The target was the E3 ubiquitin-protein ligase CHIP.

Target sequence: PVEKMASSPEKSSSAQEHKEQGNRLFLSRKYQEATTCYSKAINRNPSVAVYYTNRALCYVKLQQYDKALADCKHALELDSQSVKDKYLMDMDELFSQVDEKRKKREIPDYLCGKISFELMREPCITPSGITYDRKDIEEHLQRVGHFDPVTRSPLTQDQLIPNLAMKEVIDAFILENGWVEDY

Starting minibinder: MTKEEKLKKRQEELEELFDEIQKLKNLTPKEFIFFIFGIKVLKNMALIDDDGNDEIYDFAFKDMKEKVKSLK

Co-folded model of the target and the binder:
């Protein structure tokens, strides 16, 4: 009957083996494989903070920063309260800064002008049906020529019509994504 | 060395490395984010301190320091 109650030491020993395998993979720069091993260690013993900090480091190497932050927060919850409070505030601040910079690359293509390929601020449509940012198409007409740069059709400035539906979408996008205002 | 002395040394090393990163002139936003998260995770590891984990910390710190040096 005593042998049937040995699952706790066996579970803990298996967790340590998974951690050690993860460490060897990390030192060999096999970060994805290392996360798998640390995850197995966590499955066997979820109360060991080091498994989470090691997996977080792998997630940084894999550029999966939201997962890295979550693991760091969990590791601190397993540690002392005073250290946890300080680090949770620091991590939330860092995550906000990084998330803002990461989101700068998620502007939908259909909101971007056909000349600059940047988020349009004042979309205008041509008779050919192409939408441009007003500043870009006006510069083209002044410096390059009186034609639609995509279709080559004749084009003059008085033929530019505000694309009000697109403007509404862009304004809503900016409101929901305040970081784009610093672009 | 004591746990407190090791933590203080590691915190000083990470602060020094962060200062070096801020002086790099050609750092892309992607590289900056990588370094900042790397430093924060290393700070987290240093605070949680498990003697059996020093090798992982030291490897990661050295790797980051070498990458900063290569960007100077």
């Amino acid at each position: 009957p005593v042998e049937k109650m040995a699952s706790s030491p066996e579970k803990s020993s298996s967790a340590q083996e998974h951690k050690e395998q993860g460490n060897r993979l990390f030192l060999s720069r096999k970060y994805q494989e290392a996360t798998t091993c640390y995850s197995k260690a966590i499955n066997r013993n979820p109360s060991v903070a080091v498994y989470y900090t090691n997996r977080a480091l792998c997630y940084v190497k894999l550029q999966q920063y939201d997962k890295a932050l979550a693991d760091c927060k969990h590791a601190l919850e397993l540690d002392s309260q005073s250290v946890k409070d300080k680090y949770l505030m620091d991590m939330d601040e860092l995550f906000s800064q990084v998330d803002e910079k990461r989101k700068k690359r998620e502007i939908p293509d259909y909101l971007c002008g056909k000349i600059s390929f940047e988020l349009m601020r004042e979309p205008c449509i041509t008779p050919s049906g192409i939408t441009y940012d007003r500043k870009d198409i006006e510069e083209h007409l002044q410096r390059v020529g009186h034609f639609d740069p995509v279709t080559r059709s004749p084009l003059t400035q008085d033929q530019l019509i505000p694309n009000l539906a697109m403007k509404e979408v862009i304004d809503a996008f900016i409101l929901e994504n305040g970081w784009v205002e610093d672009y | 060395m004591t746990k407190e002395e090791k933590l203080k040394k590691r915190q000083e090393e990470l602060e020094e490395l962060f200062d070096e990163i801020q002086k790099l002139k050609n750092l892309t936003p992607k590289e900056f984010i990588f370094f900042i998260f790397g430093i924060k995770v290393l700070k987290n590891m240093a605070l949680i301190d498990d003697d059996g984990n020093d090798e992982i910390y030291d490897f990661a710190f050295k790797d980051m320091k070498e990458k900063v040096k290569s960007l100077k």

All structures and binding effects here were inferred by computation, not observed in experiments.

The first variant combined K43L and N44T in the binder's second helix with F59M in its third. K43 had grazed the target's Y87, N44 lay against C72, and F59 covered F26, L27 and R29. It ranked lower than the starting design. L43 reached target M91, T44 added T53 and L76, and M59 kept the same partners, but binder K40 and A60 each lost a contact. Those losses, or the missing aromatic ring, may have outweighed the gains.

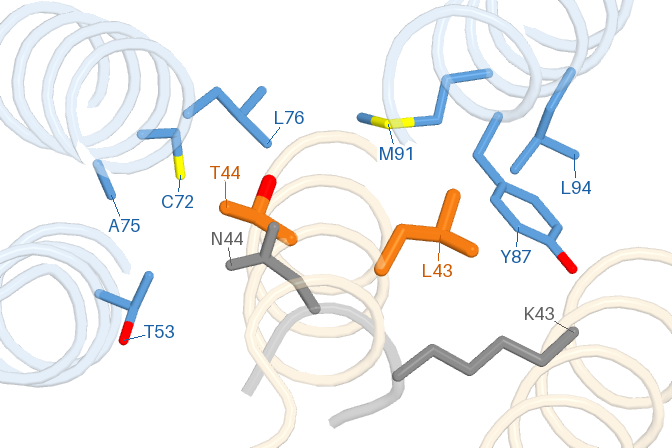
Binder N44T and K43L near target C72, L76 and M91, with old side chains in gray, new ones in orange and target residues in blue. Dashes in these pictures mark polar contacts in a single prediction; some don't hold up in repeat predictions, and the text doesn't count them.

Next came F32Y, E55L and I56Y. Binder F32 had brushed the target's K101, E55 rested on L27, and I56 sat against N23, F26 and L27. The variant ranked far lower, with no reliable binding pose. Tyrosine may have crowded the site at 56, though any of the three could have contributed.

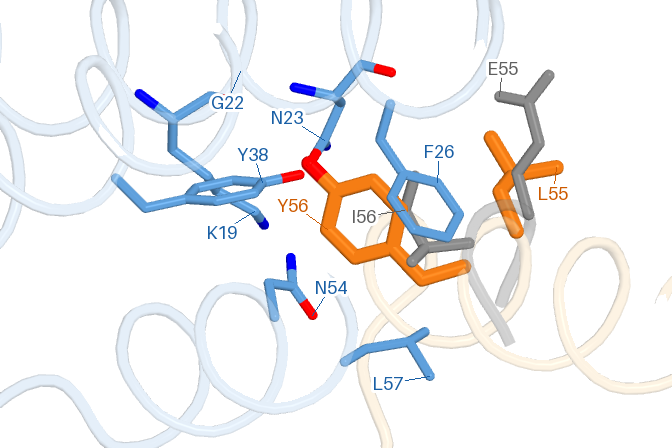
I56Y and E55L beside target N23, F26 and L57.

F34R, K40F and D63Y altered binder residues that met target V60 and K61, M91 and L94, and R29 and K61, respectively. This set also ranked far below the start and could not be placed confidently. Removing D63's two salt bridges while adding an arginine near the target's K61 plausibly spoiled the charge match.

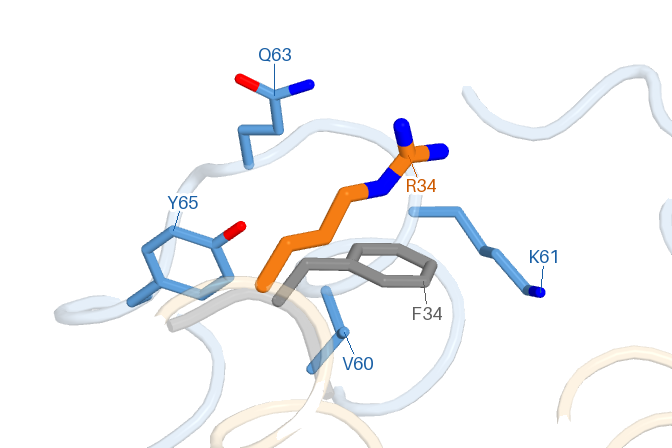
F34R near target V60, K61 and Y65.

F34E changed the same phenylalanine, together with N53K, where the binder's asparagine had touched target V50 and hydrogen-bonded to N54. The pair ranked lower. In a shifted pose, E34 formed a salt bridge with target K61, but K53 found no stable partner. The new ion pair apparently did not make up for the lost packing and hydrogen bond.

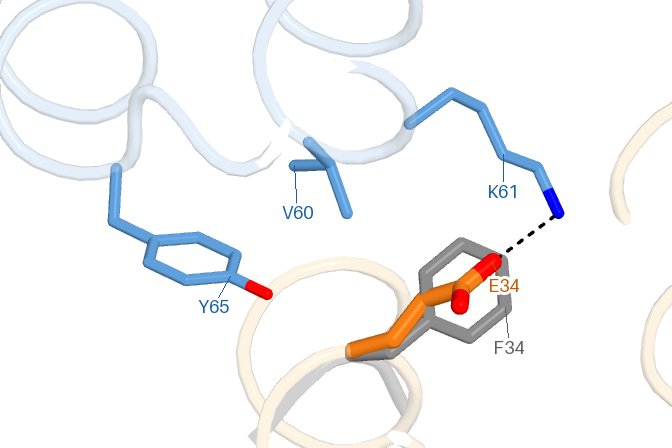
F34E beside target V60 and K61.

V41A, I48L and I56T involved three nonpolar binder residues. V41 had nestled among target A56, L57, V60 and C72, I48 met A49, A75 and D79, and I56 met N23, F26 and L27. The ranking fell sharply. The binder moved, and L48 exchanged target A49 for T53, while A41 kept only L57 and T56 only F26. The two smaller side chains probably left their sites underfilled.

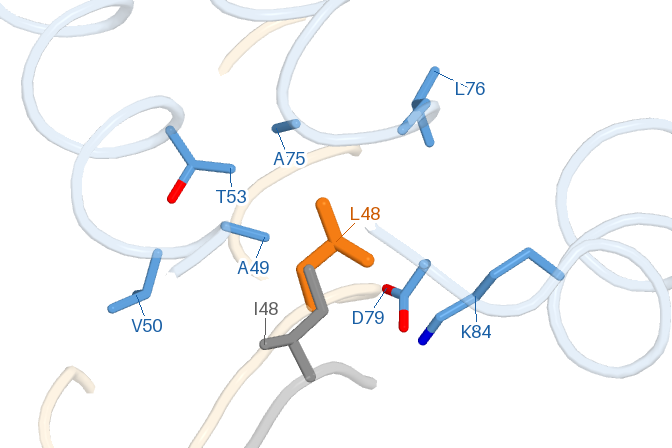
I48L among target A49, T53, A75 and D79.

E55K and F59Y replaced two third-helix residues that shared the target's L27, with F59 also touching F26 and R29. This variant ranked lower. Y59 hydrogen-bonded to R29, but K55 hardly reached L27 and binder A60 lost target F26. Weaker packing here, or added positive charge near R29, may have offset new contacts along the second helix.

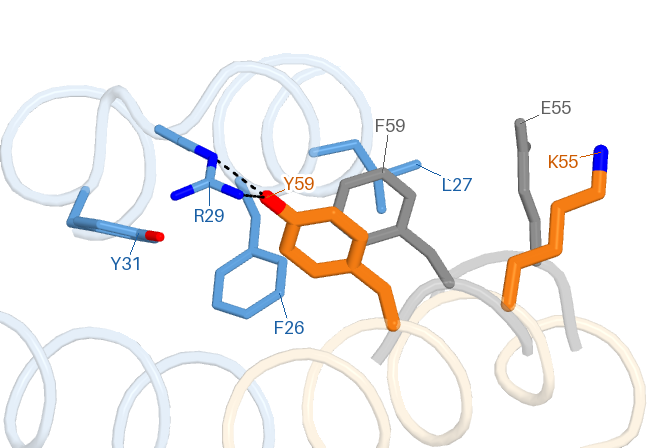
F59Y and E55K near target F26, L27 and R29.

Q11M changed a first-helix residue with no lasting target contact, and K30Q a second-helix lysine that skimmed target Q63. The variant ranked higher and became the current lead. Q30 hydrogen-bonded to Q63, and the pose adjusted so that binder F32 met target Y110. M11 still had no steady partner, making Q30 the likelier contributor, though neither was tested alone.

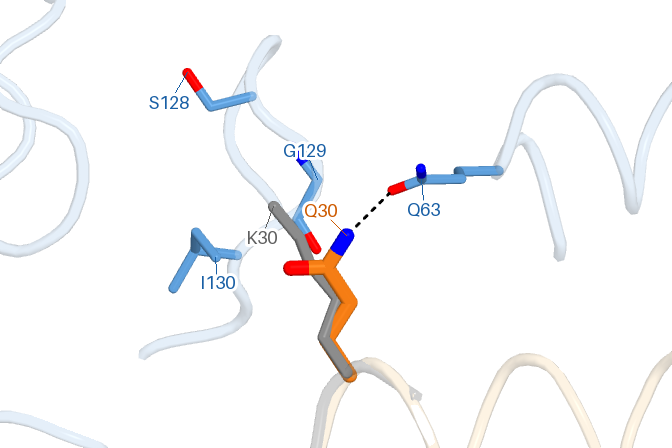
K30Q near target Q63 and G129.

On that background came M11K, G52M and D63Y. Binder M11 was off the interface, G52 barely met target K19, and D63 paired with R29 and K61. The result ranked far below the current lead, with no dependable pose. Losing the aspartate was again a suspect, as was bulk in place of glycine.

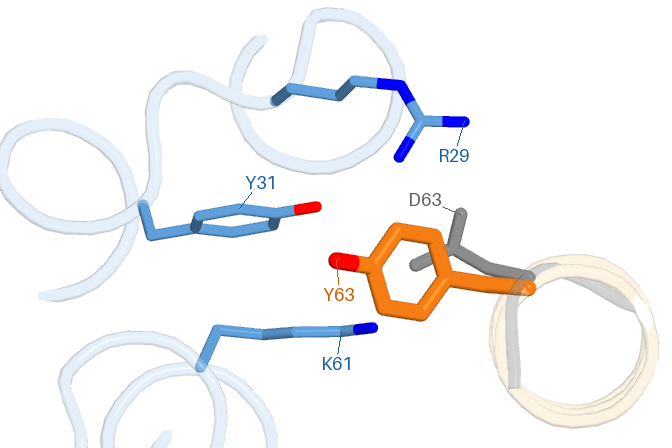
D63Y beside target R29, Y31 and K61.

F32I, F34W and G52Y followed. In the current lead, F32 lay on target F95 and Y110, F34 on V60 and K61, and G52 at the edge of K19. This variant ranked much lower. The pose shifted and I32 lost its hold on the target, while W34 and Y52 gained no new partners. The contacts did not fully explain so large a drop.

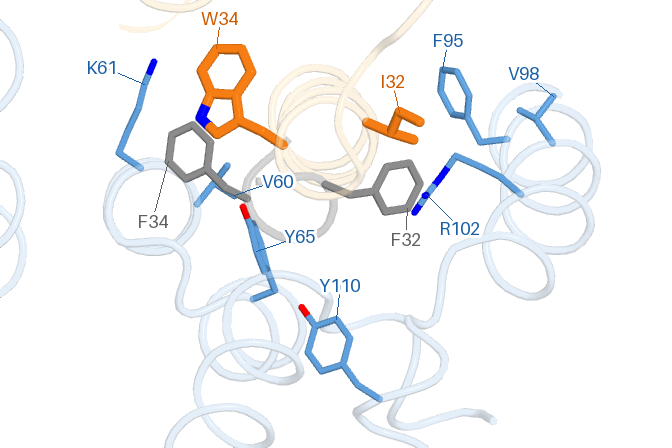
F34W and F32I with target V60, K61, F95 and Y110.

K40I and F59D replaced a lysine then touching target L69 and D90 and the phenylalanine over F26, L27 and R29. The ranking was about level, so the current lead stayed. With the binder repositioned, I40 met target L94, F95 and V98, and D59 formed a salt bridge with R29 as binder D63 lost its own. Gains and losses seemed to cancel.

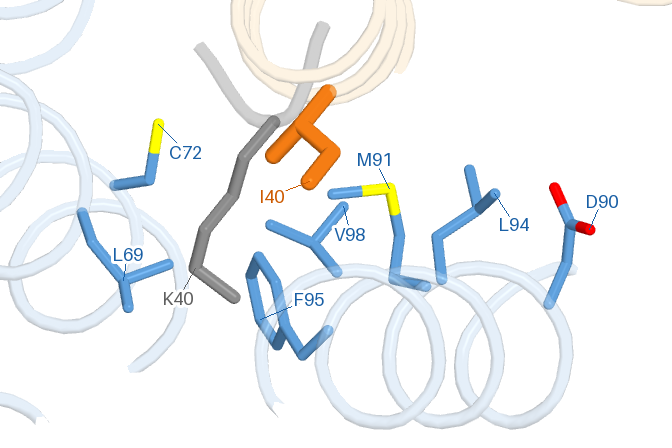
K40I near target L94, F95 and V98.

M45F and D63W put aromatic rings where the binder had packed against target T53 and L57 and paired with R29 and K61. The variant ranked far lower and yielded no credible pose. Every variant lacking D63 had now done this, suggesting that the basic patch favored an acid, although a rigid F45 might also have fitted poorly.

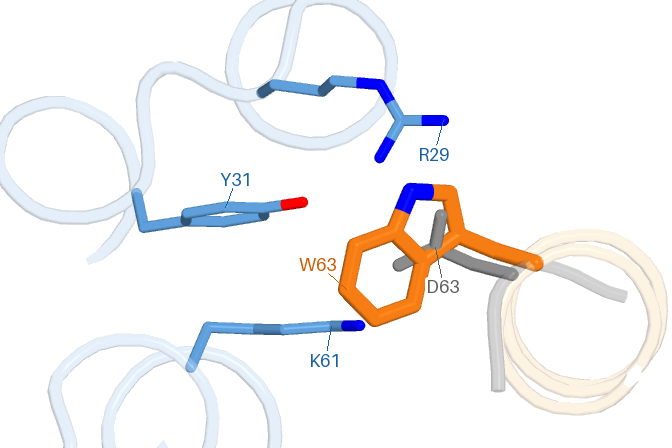
D63W near target R29 and K61.

F34Q, N44Y and L47H all lay in the second helix. F34 had touched target V60 and K61, N44 had packed against C72 and bonded to its backbone, and L47 met L88. The ranking hardly moved. Q34 hydrogen-bonded to the backbone of target V60 and K61, H47 bonded to Y87, and Y44 spread across T53, A75, L76, V83 and Y87 while bonding to D79. The pose shift cost binder F32 and I48 contacts, perhaps balancing these gains.

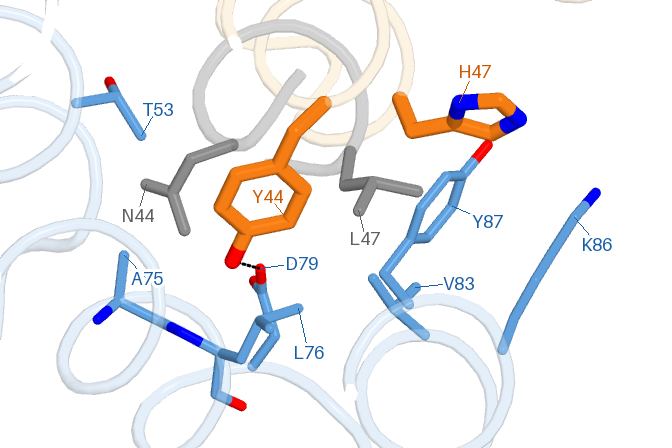
N44Y and L47H among target L76, D79 and Y87.

In F32K, K43M and I56F, the outgoing F32 had touched target F95 and Y110, K43 nothing consistently, and I56 N23, F26 and L27. The combination ranked lower. K32 left the interface, M43 reached target M91, and F56 traded L27 for N54 and L57. Binder E55 and F59 also lost contacts, so the larger ring may have displaced the third helix.

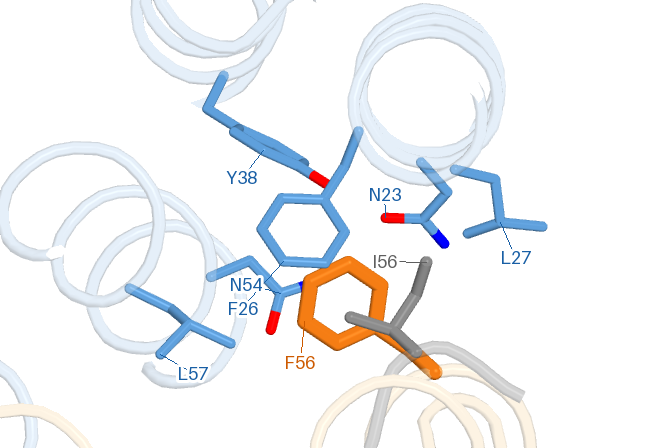
I56F among target N23, F26, N54 and L57.

I33L, N53A and I56L were tried next. Binder I33 had rested on target Y65 and M166, N53 on V50 with a bond to N54, and I56 in its usual site. These ranked far lower. In the altered pose, L33 only grazed target L69, A53 lost the hydrogen bond, and L56 swapped L27 for N54. Side-chain shape probably mattered as well as hydrophobicity.

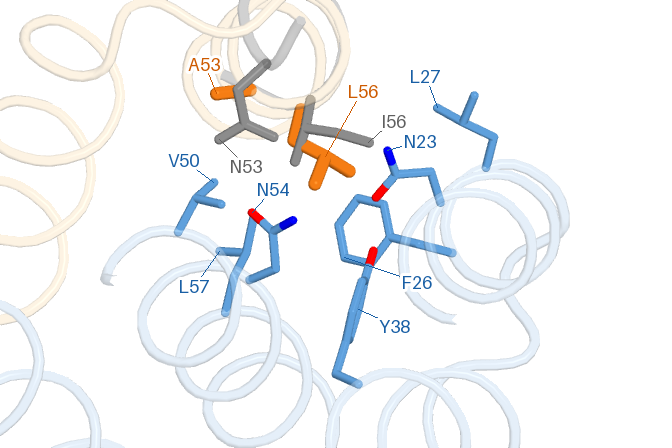
I56L and N53A near target F26, V50 and N54.

F18Y, F32H and L47A changed the binder's contacts with target L94 and V98, F95 and Y110, and L88, respectively. The variant ranked about the same. The pose moved, Y18 and H32 had no persistent partners, and A47 made a backbone hydrogen bond to target K84. The original contacts were apparently not essential.

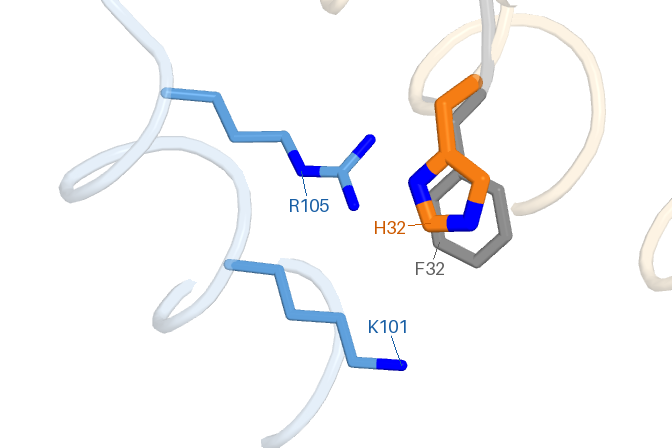
F32H near target K101 and R105.

I33R and N53D replaced the isoleucine on target Y65 and M166 and the asparagine by V50 and N54. The ranking again held steady. D53 kept both partners and added a salt bridge to target K19 and a hydrogen bond to N23. R33 retained only Y65, and binder F32 and I48 lost contacts as the pose shifted, possibly canceling a benefit from the acid.

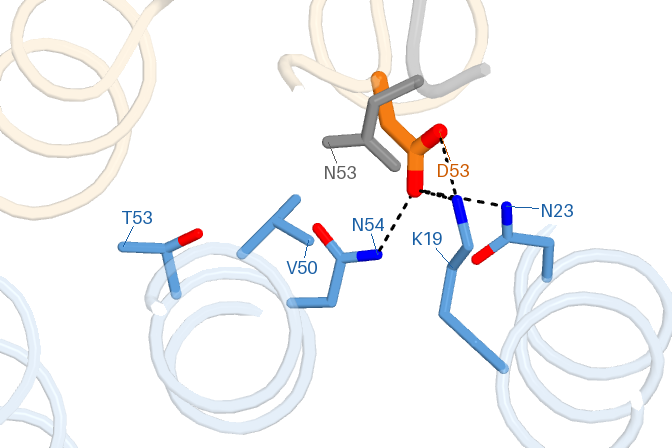
N53D beside target K19, N23 and N54.

Then came I33M, N44I and A60M. Binder I33 had met target Y65 and M166, N44 met C72, and A60 met F26 and L57. This variant ranked higher and became the current lead. M33 added target A165, I44 packed against T53, C72, L76 and Y87, and M60 spanned L57 and K61. Fuller nonpolar packing was the likely reason, though no single substitution could be credited.

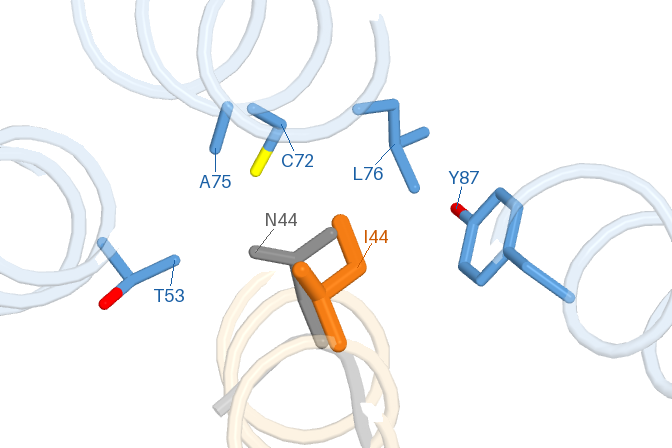
N44I among target T53, C72, L76 and Y87.

Q30V, F32W and I44W were made on this design, where Q30's backbone bonded to target Y65, F32 touched Y110, and I44 filled the site just described. The ranking dropped steeply. V30 met target Q63 and W32 moved to K101, while W44 gained A75 but lost T53 and Y87. Binder F18, V41 and L47 also lost contacts. Since tyrosine at 44 had been tolerated, tryptophan's shape may have been a problem more than aromaticity itself.

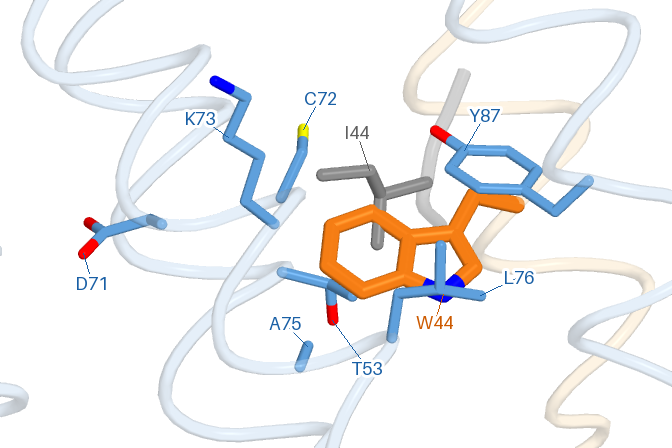
I44W near target C72, A75 and L76.

The best design overall carried Q11M, K30Q, I33M, N44I and A60M, and it ranked higher than the start with a confidently predicted interface.

Final sequence: MTKEEKLKKRMEELEELFDEIQKLKNLTPQEFMFFIFGIKVLKIMALIDDDGNDEIYDFMFKDMKEKVKSLK

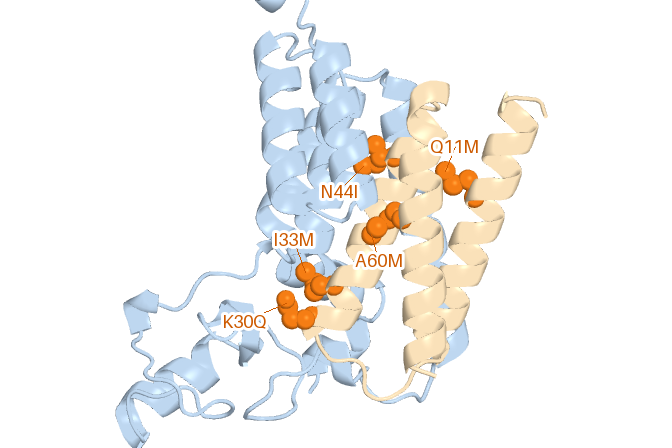
The final complex, with the target in pale blue, the binder in pale orange and side chains that differ from the start as orange spheres.

The predictions favored a nonpolar second helix on the binder, with V41, I44 and M45 covering the target surface formed by T53, A56, L57, C72, L76 and Y87. Binder M33 and F37 extended that packing to target Y65 and A165, with a neutral glutamine nearby at 30. On the third helix, they favored isoleucine at 56 against target F26 and L27, methionine at 60 along L57 and K61, asparagine or aspartate at 53 to bond with N54, and aspartate at 63 facing R29 and K61.

Most substitutions came in groups, so the cautions are inferences too. The predictions argued against replacing binder I56, putting an aromatic residue at 63, shrinking V41, enlarging G52, using tryptophan at 44, or placing positive charge at 34, 53 or 55, near the target's basic residues.